# Fitting a minibinder to a DUF1905 domain

How do you hold a surface that is both greasy and charged? Our target, a DUF1905 domain-containing protein from Bacillota, offers a loop bearing methionine and tryptophan, with lysines, acidic residues and strand backbone nearby. A binder has to cover nonpolar atoms while leaving polar ones with partners.

Here is the target sequence, possibly one domain of the protein: MRINMSKEFNAVLQKLEGKMEWIVFYIPFSIEEEYRTRSRFNVQAIIDGHPFSGTLLPSKNGHYMVYNKKIKSICKKEIGDSIHVVLKPDVQERVLDIPNYILEKIRSNPIANSRFNELPYYIKREEINKIEESKKEETKIRRLEKLIQRLTNNI

And here is our starting minibinder, 93 residues long: SEEEEEEERFSPEFLAELAEEVLIKLQAVRGPDLEDMLDEIVEKVLKVLGGSERALREMERRLEAAARSPRYSEEIKEAVRALLRKLREARRQ

Computed backbone of the complex, before any changes:
Amino acid sequence: MRINMSKEFNAVLQKLEGKMEWIVFYIPFSIEEEYRTRSRFNVQAIIDGHPFSGTLLPSKNGHYMVYNKKIKSICKKEIGDSIHVVLKPDVQERVLDIPNYILEKIRSNPIANSRFNELPYYIKREEINKIEESKKEETKIRRLEKLIQRLTNNI
Amino acid sequence: SEEEEEEERFSPEFLAELAEEVLIKLQAVRGPDLEDMLDEIVEKVLKVLGGSERALREMERRLEAAARSPRYSEEIKEAVRALLRKLREARRQ
């Protein structure tokens, strides 16, 4: 039941080592010990009282979060500044708004439904967008049929 | 010469390391934030490459190879394809 456990700390904004100039802050405790993962870790972060969704990335110096342009535009802190962070795991899936005619067609084919649900969020979004780009209903139906065919042809 | 200086600055090793940094940052991409994160990566890549068309073409080639590589998940490959589209758009402007 880790979803209800938040961690509160201060962190200093610093430059990430590398060729691209990223501003980051490091997490002052072990993500592996706390959440049993050595890989990327999705979080909700309240930074100086402002909520953000983010991803913790592993490194040789521990996990870190990118302090991107969006966060900077709101919090207005710079390299060397201290920020206050309240952090908790983000286990919520992104909700994709799928038109009913598409959803019904996918659900009517058990193989297609299983394989569609295994797709990452933004691949699902791209497939829906491709179908919905056309103003013509017959084109939408044809594109949907091709998606079903692709989903069912992989053994 | 200017060509020799560019070749030394943007060696195969340098470009491979830059591509790896890009692939790492694509792991921070989350659904609704995809476009903003991709824009930031494009901006930083173009800044690092300093207008070198050769280096940019080589980066595109490396990213295209990553999009076809079994080393990466389909999620990462799609993010790479989206990044490539944005890089190409930025060149036309």

Every structure and binding outcome here is a model's prediction, not a measurement.

Binder helices 2 and 3 lie against the target's K19, M20 and W22, while the loop between them reaches its strands. Mutations are always in the binder, and each design is compared with the baseline, the best so far.

## K25I

We begin in helix 2 with K25I, and predicted affinity rises. The lysine touches the target's W22 and V66 and hydrogen-bonds to its Y64. Isoleucine keeps only the W22 contact, so why the gain? Perhaps partly burying a charge costs more than that hydrogen bond repays. K25I joins the baseline.

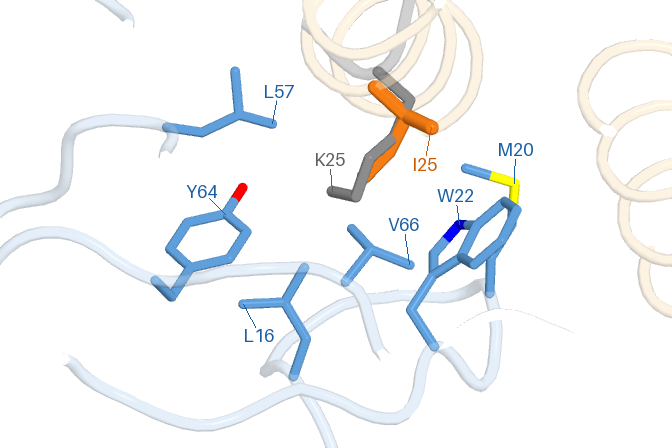
K25I near target M20, W22, Y64 and V66, with the old side chain gray, the new one orange and target residues blue. Dashes in these pictures mark polar contacts in a single prediction; the text goes by what most predictions agree on, which may be fewer bonds.

## L18M

L18M, in the same helix, leaves predicted affinity about level. Methionine rests on the target's K19 and M20 just as leucine does, so either nonpolar chain seems to serve. We keep leucine.

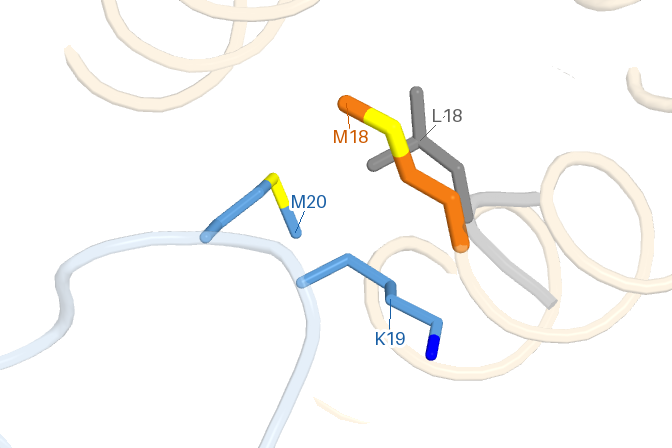
L18M beside target K19 and M20.

## E40K

Reversing a charge in helix 3, E40K scores below the baseline. Glutamate lies against the target's W22, N68 and K69 and hydrogen-bonds to the K69 backbone. Lysine retains only W22, and binder E43 loses its salt bridge to K69. A positive side chain probably suits this spot poorly, since it cannot accept a backbone hydrogen bond and has a lysine for a neighbor. Glutamate stays.

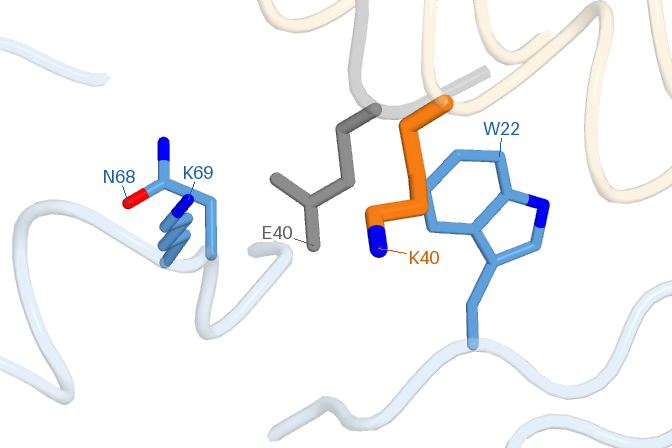
E40K with target W22, N68 and K69.

## L18M, A28L, V29H and K47Y

Together, L18M, A28L, V29H and K47Y make binding far less likely, by the model. The pose shifts: L28 gives up alanine's contact with target L57, and H29 now meets target T55 and L57. Binder R30 loses its hold on target N42 and the G54 backbone. Extra bulk may be displacing the loop, but we cannot blame any single mutation, and we keep none.

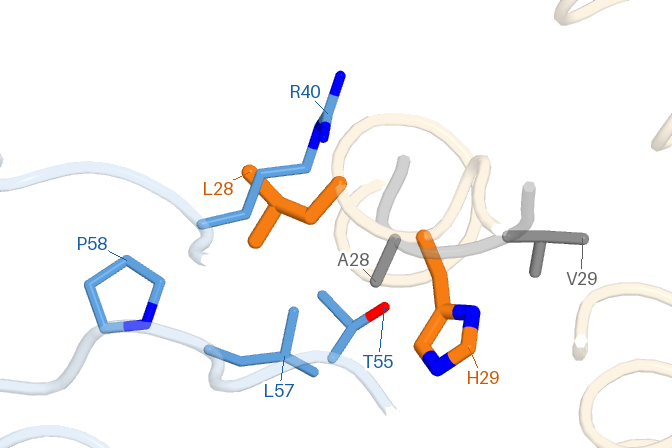
A28L and V29H near target R40, T55 and L57, with the old binder laid onto the new pose.

## E43D

With E43D in helix 3, the score hardly moves. Aspartate is shorter than glutamate but still forms the salt bridge to target K69, so either length appears to work. The baseline stands.

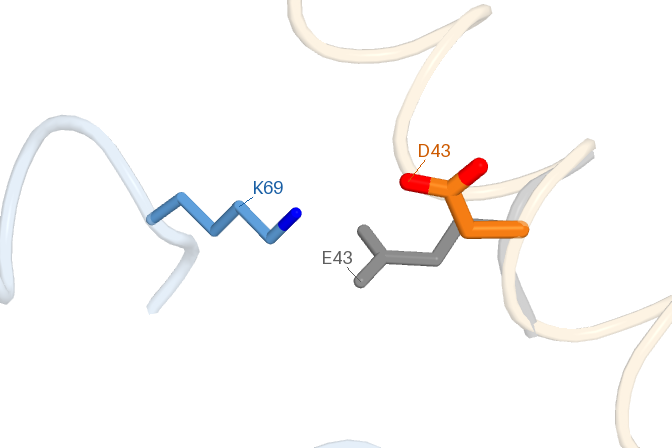
E43D beside target K69.

## F14W

F14W, in helix 2, is expected neither to help nor to hurt. Both rings lie against target K19, and the larger one finds no new partner. Phenylalanine remains.

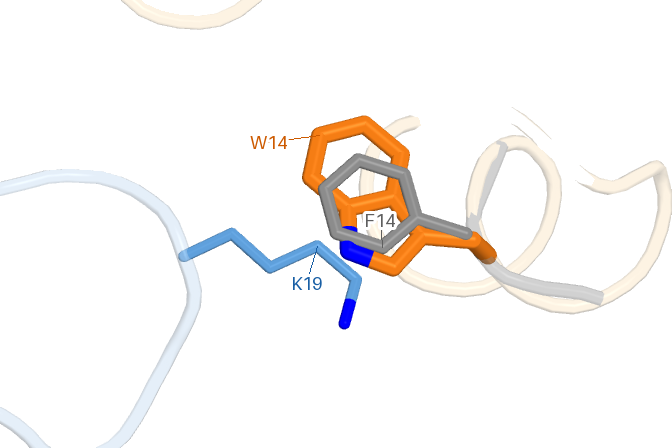
F14W beside target K19.

## I25L, Q27N, D33Y and K44D

Combine I25L, Q27N, D33Y and K44D, and predicted affinity falls sharply. In a shifted pose, N27 lacks the backbone hydrogen bond that Q27 makes to target R40, and Y33 cannot replace aspartate's salt bridge to target K70. D44 also puts a negative charge near the target's E21. Any of these could contribute, and we drop the whole set.

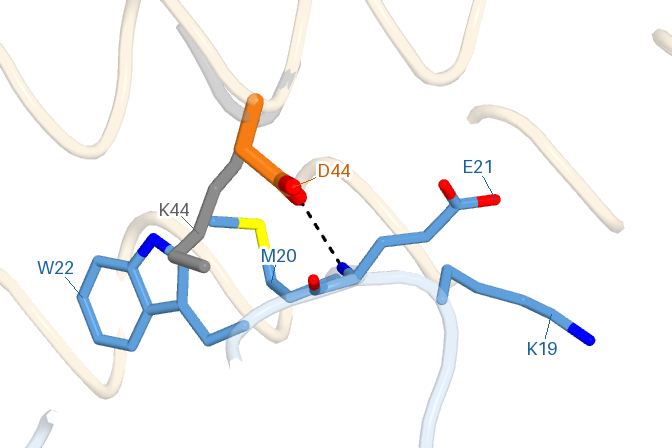
K44D near target M20, E21 and W22, with the old binder laid onto the new pose.

## E40Y

On its own, E40Y is far inferior by the score. Tyrosine covers the target's W22, V66 and N68 but loses the hydrogen bond to the K69 backbone, just as lysine does. Farther away, binder Q27 and R30 lose their hydrogen bonds to target R40 and G54. A ring seems a poor substitute for this carboxylate, so we retain glutamate.

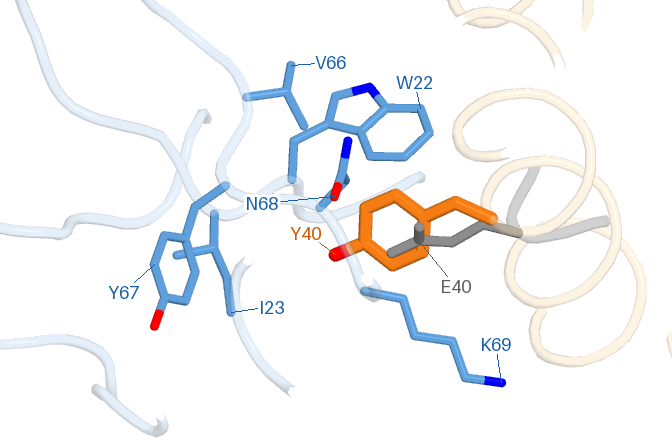
E40Y among target W22, V66, N68 and K69.

## D33S

In the binder's loop, D33S scores about even with the baseline. The salt bridge to target K70 disappears, and serine finds no lasting partner. That ion pair may be worth little, as is common where water competes for both charges. We leave aspartate in place.

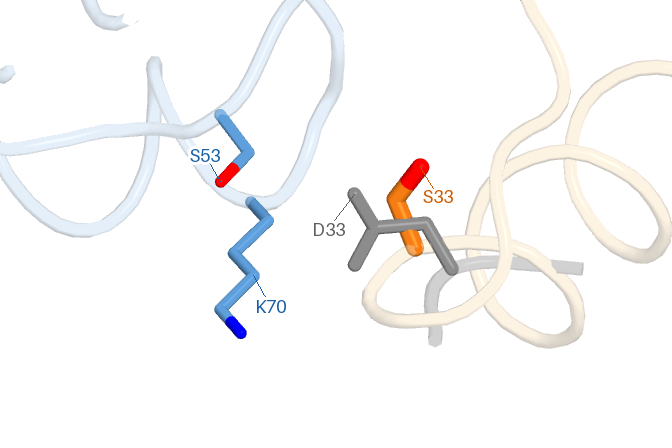
D33S with target S53 and K70.

## R30M

R30M, in the same loop, is expected to hurt. Arginine lies on target N42, hydrogen-bonds to the G54 backbone and pairs with D90. Methionine only grazes target R40. It offers length without charge or hydrogen-bond donors, which plausibly explains the loss. We keep arginine.

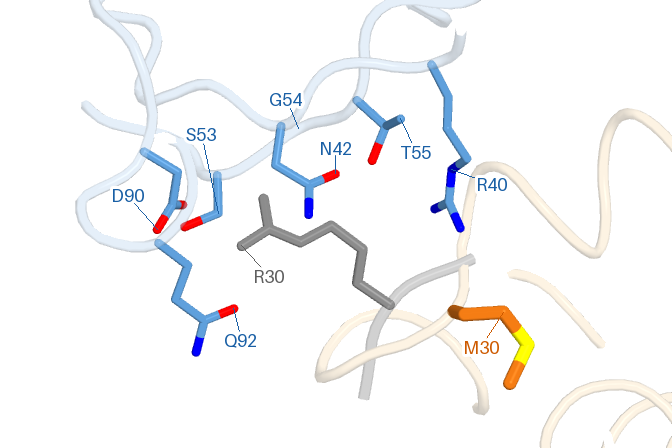
R30M near target R40, N42, G54 and D90.

## E21F, I25L, M37W and E75Y

Predicted affinity falls with E21F, I25L, M37W and E75Y together. The pose shifts, and the new rings do find partners: binder F21 meets target L16, M20 and W22, W37 adds target N68, and Y75 reaches target Y122 and I123. But binder E21's hydrogen bonds to the target's K19 and M20 backbone vanish, as does E75's salt bridge to target R40. The added packing may not repay those polar losses, though no mutation is isolated here. The baseline holds.

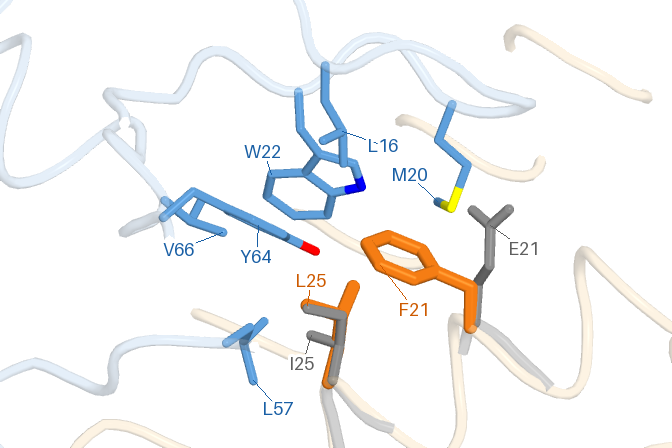
E21F and I25L near target L16, M20 and W22, with the old binder laid onto the new pose.

## L34R

L34R, in helix 3, scores above the baseline. Neither leucine nor arginine makes steady contact with the target, although the neighboring binder D33 now also nestles against target K70. The effect may be indirect, and the contacts don't really explain it. We carry L34R forward.

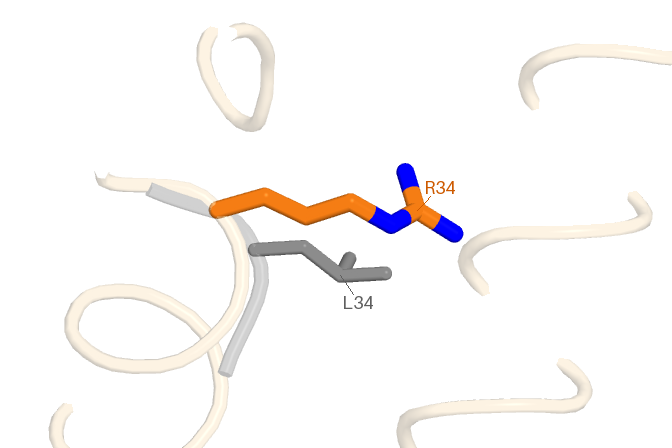
L34R, with no target residue close enough to draw.

## E8R

E8R makes no real difference to predicted affinity. This helix 1 position stays clear of the target with either charge, and the baseline is unchanged.

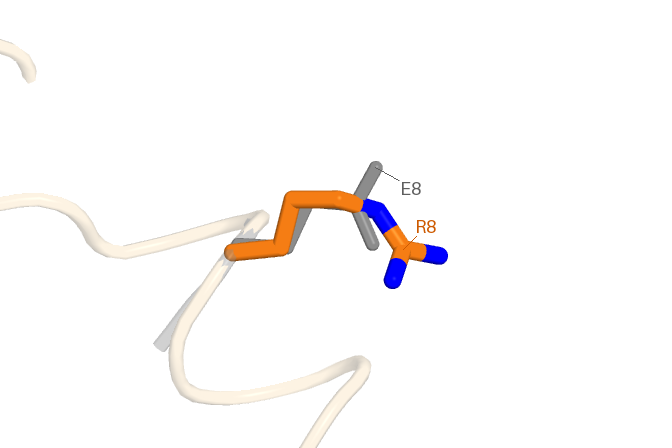
E8R, with no target residue within drawing range.

## E8R, G31E, L56Q and I76L

The combination of E8R, G31E, L56Q and I76L is superior by the score. E31, in the loop, only brushes target S53, and the others have no steady target partner. Binder R30 gains contact with target G54, but the contacts offer no clear explanation. E8R is neutral alone and the rest are not tested singly, so credit goes to the group, which enters the baseline.

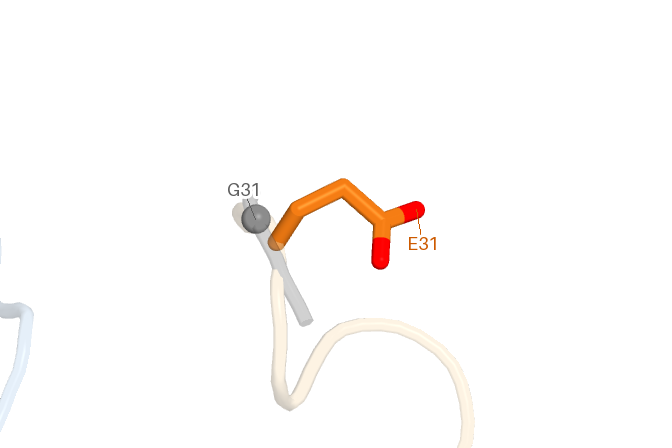
G31E, with no target residue near enough to show.

## L18I, R30Q, D33S and E40L

By the model, L18I, R30Q, D33S and E40L make binding much less likely. The pose shifts, with I18 still on target K19 and M20. Q30 loses arginine's bonds to target G54 and D90, S33 leaves target K70, and L40 loses the hydrogen bond to the target's K69 backbone. The earlier single mutations make positions 30 and 40 the leading suspects, though that is an inference. We discard the set.

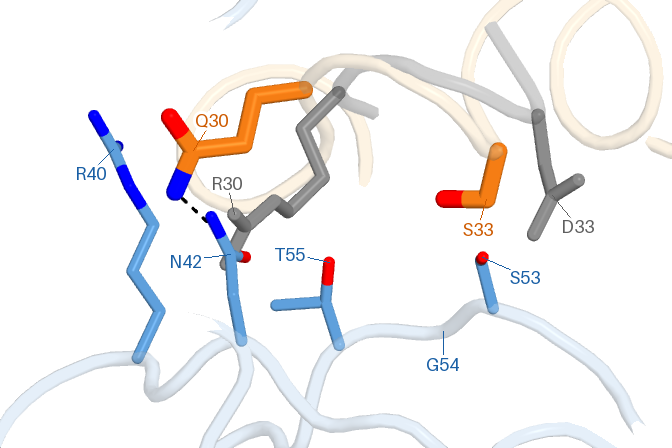
R30Q and D33S near target R40, N42, S53 and G54, with the old binder laid onto the new pose.

## V45S

The score stays roughly flat with V45S in helix 3. Valine and serine both merely skim target M20, so this position probably contributes little to the interface. Valine stays.

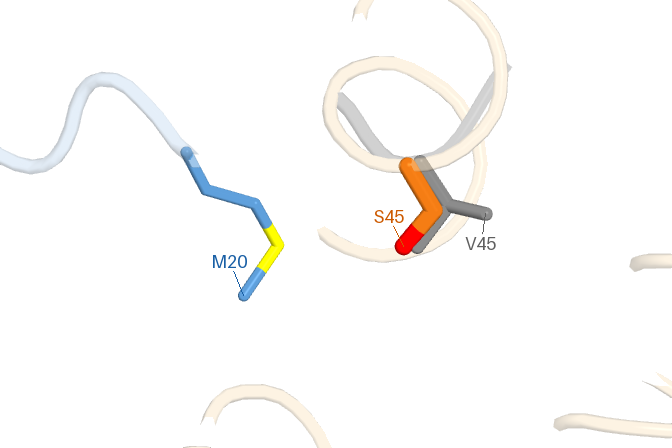
V45S beside target M20.

## E31Q

Removing a loop charge with E31Q leaves predicted affinity essentially unchanged. Both side chains just brush target S53, which suggests the charge here is unimportant. We keep glutamate.

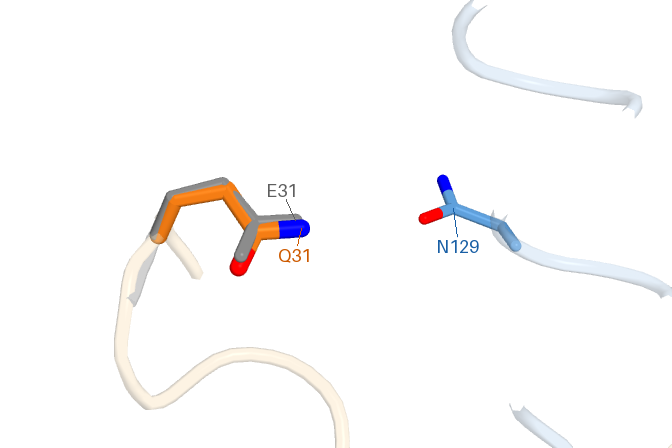
E31Q with target N129, the old binder laid onto the new pose.

## What this target wants from a binder

Our best design carries E8R, K25I, G31E, L34R, L56Q and I76L. It scores far above the start, and the model is confident in its interface.

Here is its sequence: SEEEEEERRFSPEFLAELAEEVLIILQAVREPDREDMLDEIVEKVLKVLGGSERAQREMERRLEAAARSPRYSEELKEAVRALLRKLREARRQ

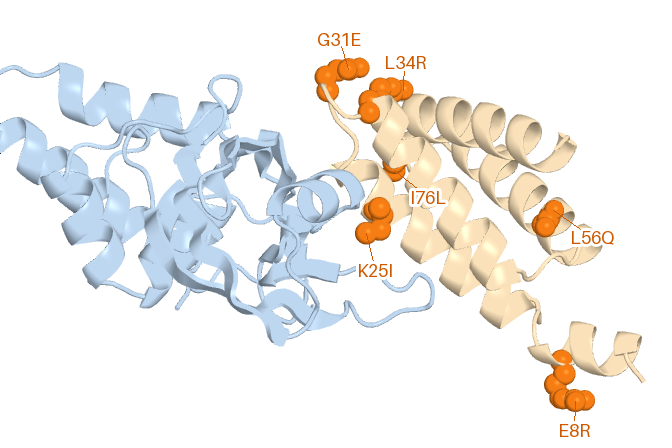
The final complex, with the target pale blue, the binder pale orange and side chains that differ from the start as orange spheres.

The predictions favor nonpolar cover for the target's M20 and W22. Binder L18, V22 and V48 meet the methionine, while I25, M37 and I41 meet the tryptophan. At position 25, isoleucine is preferred to lysine.

Around that patch, they favor specific polar partners. The clearest are binder E40, bonding to the target's K69 backbone, and binder R30, bridging the target's G54 backbone and D90. Binder E21, A28, K44 and E75 also look worth preserving, though they change only in groups. There is more latitude at positions 14, 18, 31, 33, 43 and 45, and mutations with little or no target contact can still raise predicted affinity.

What should we avoid? The predictions argue against trading the glutamate at 40 or the arginine at 30 for bulk or hydrophobicity, and against crowding the approach to the loop. Here, side chains that bond to the target's backbone appear especially hard to replace.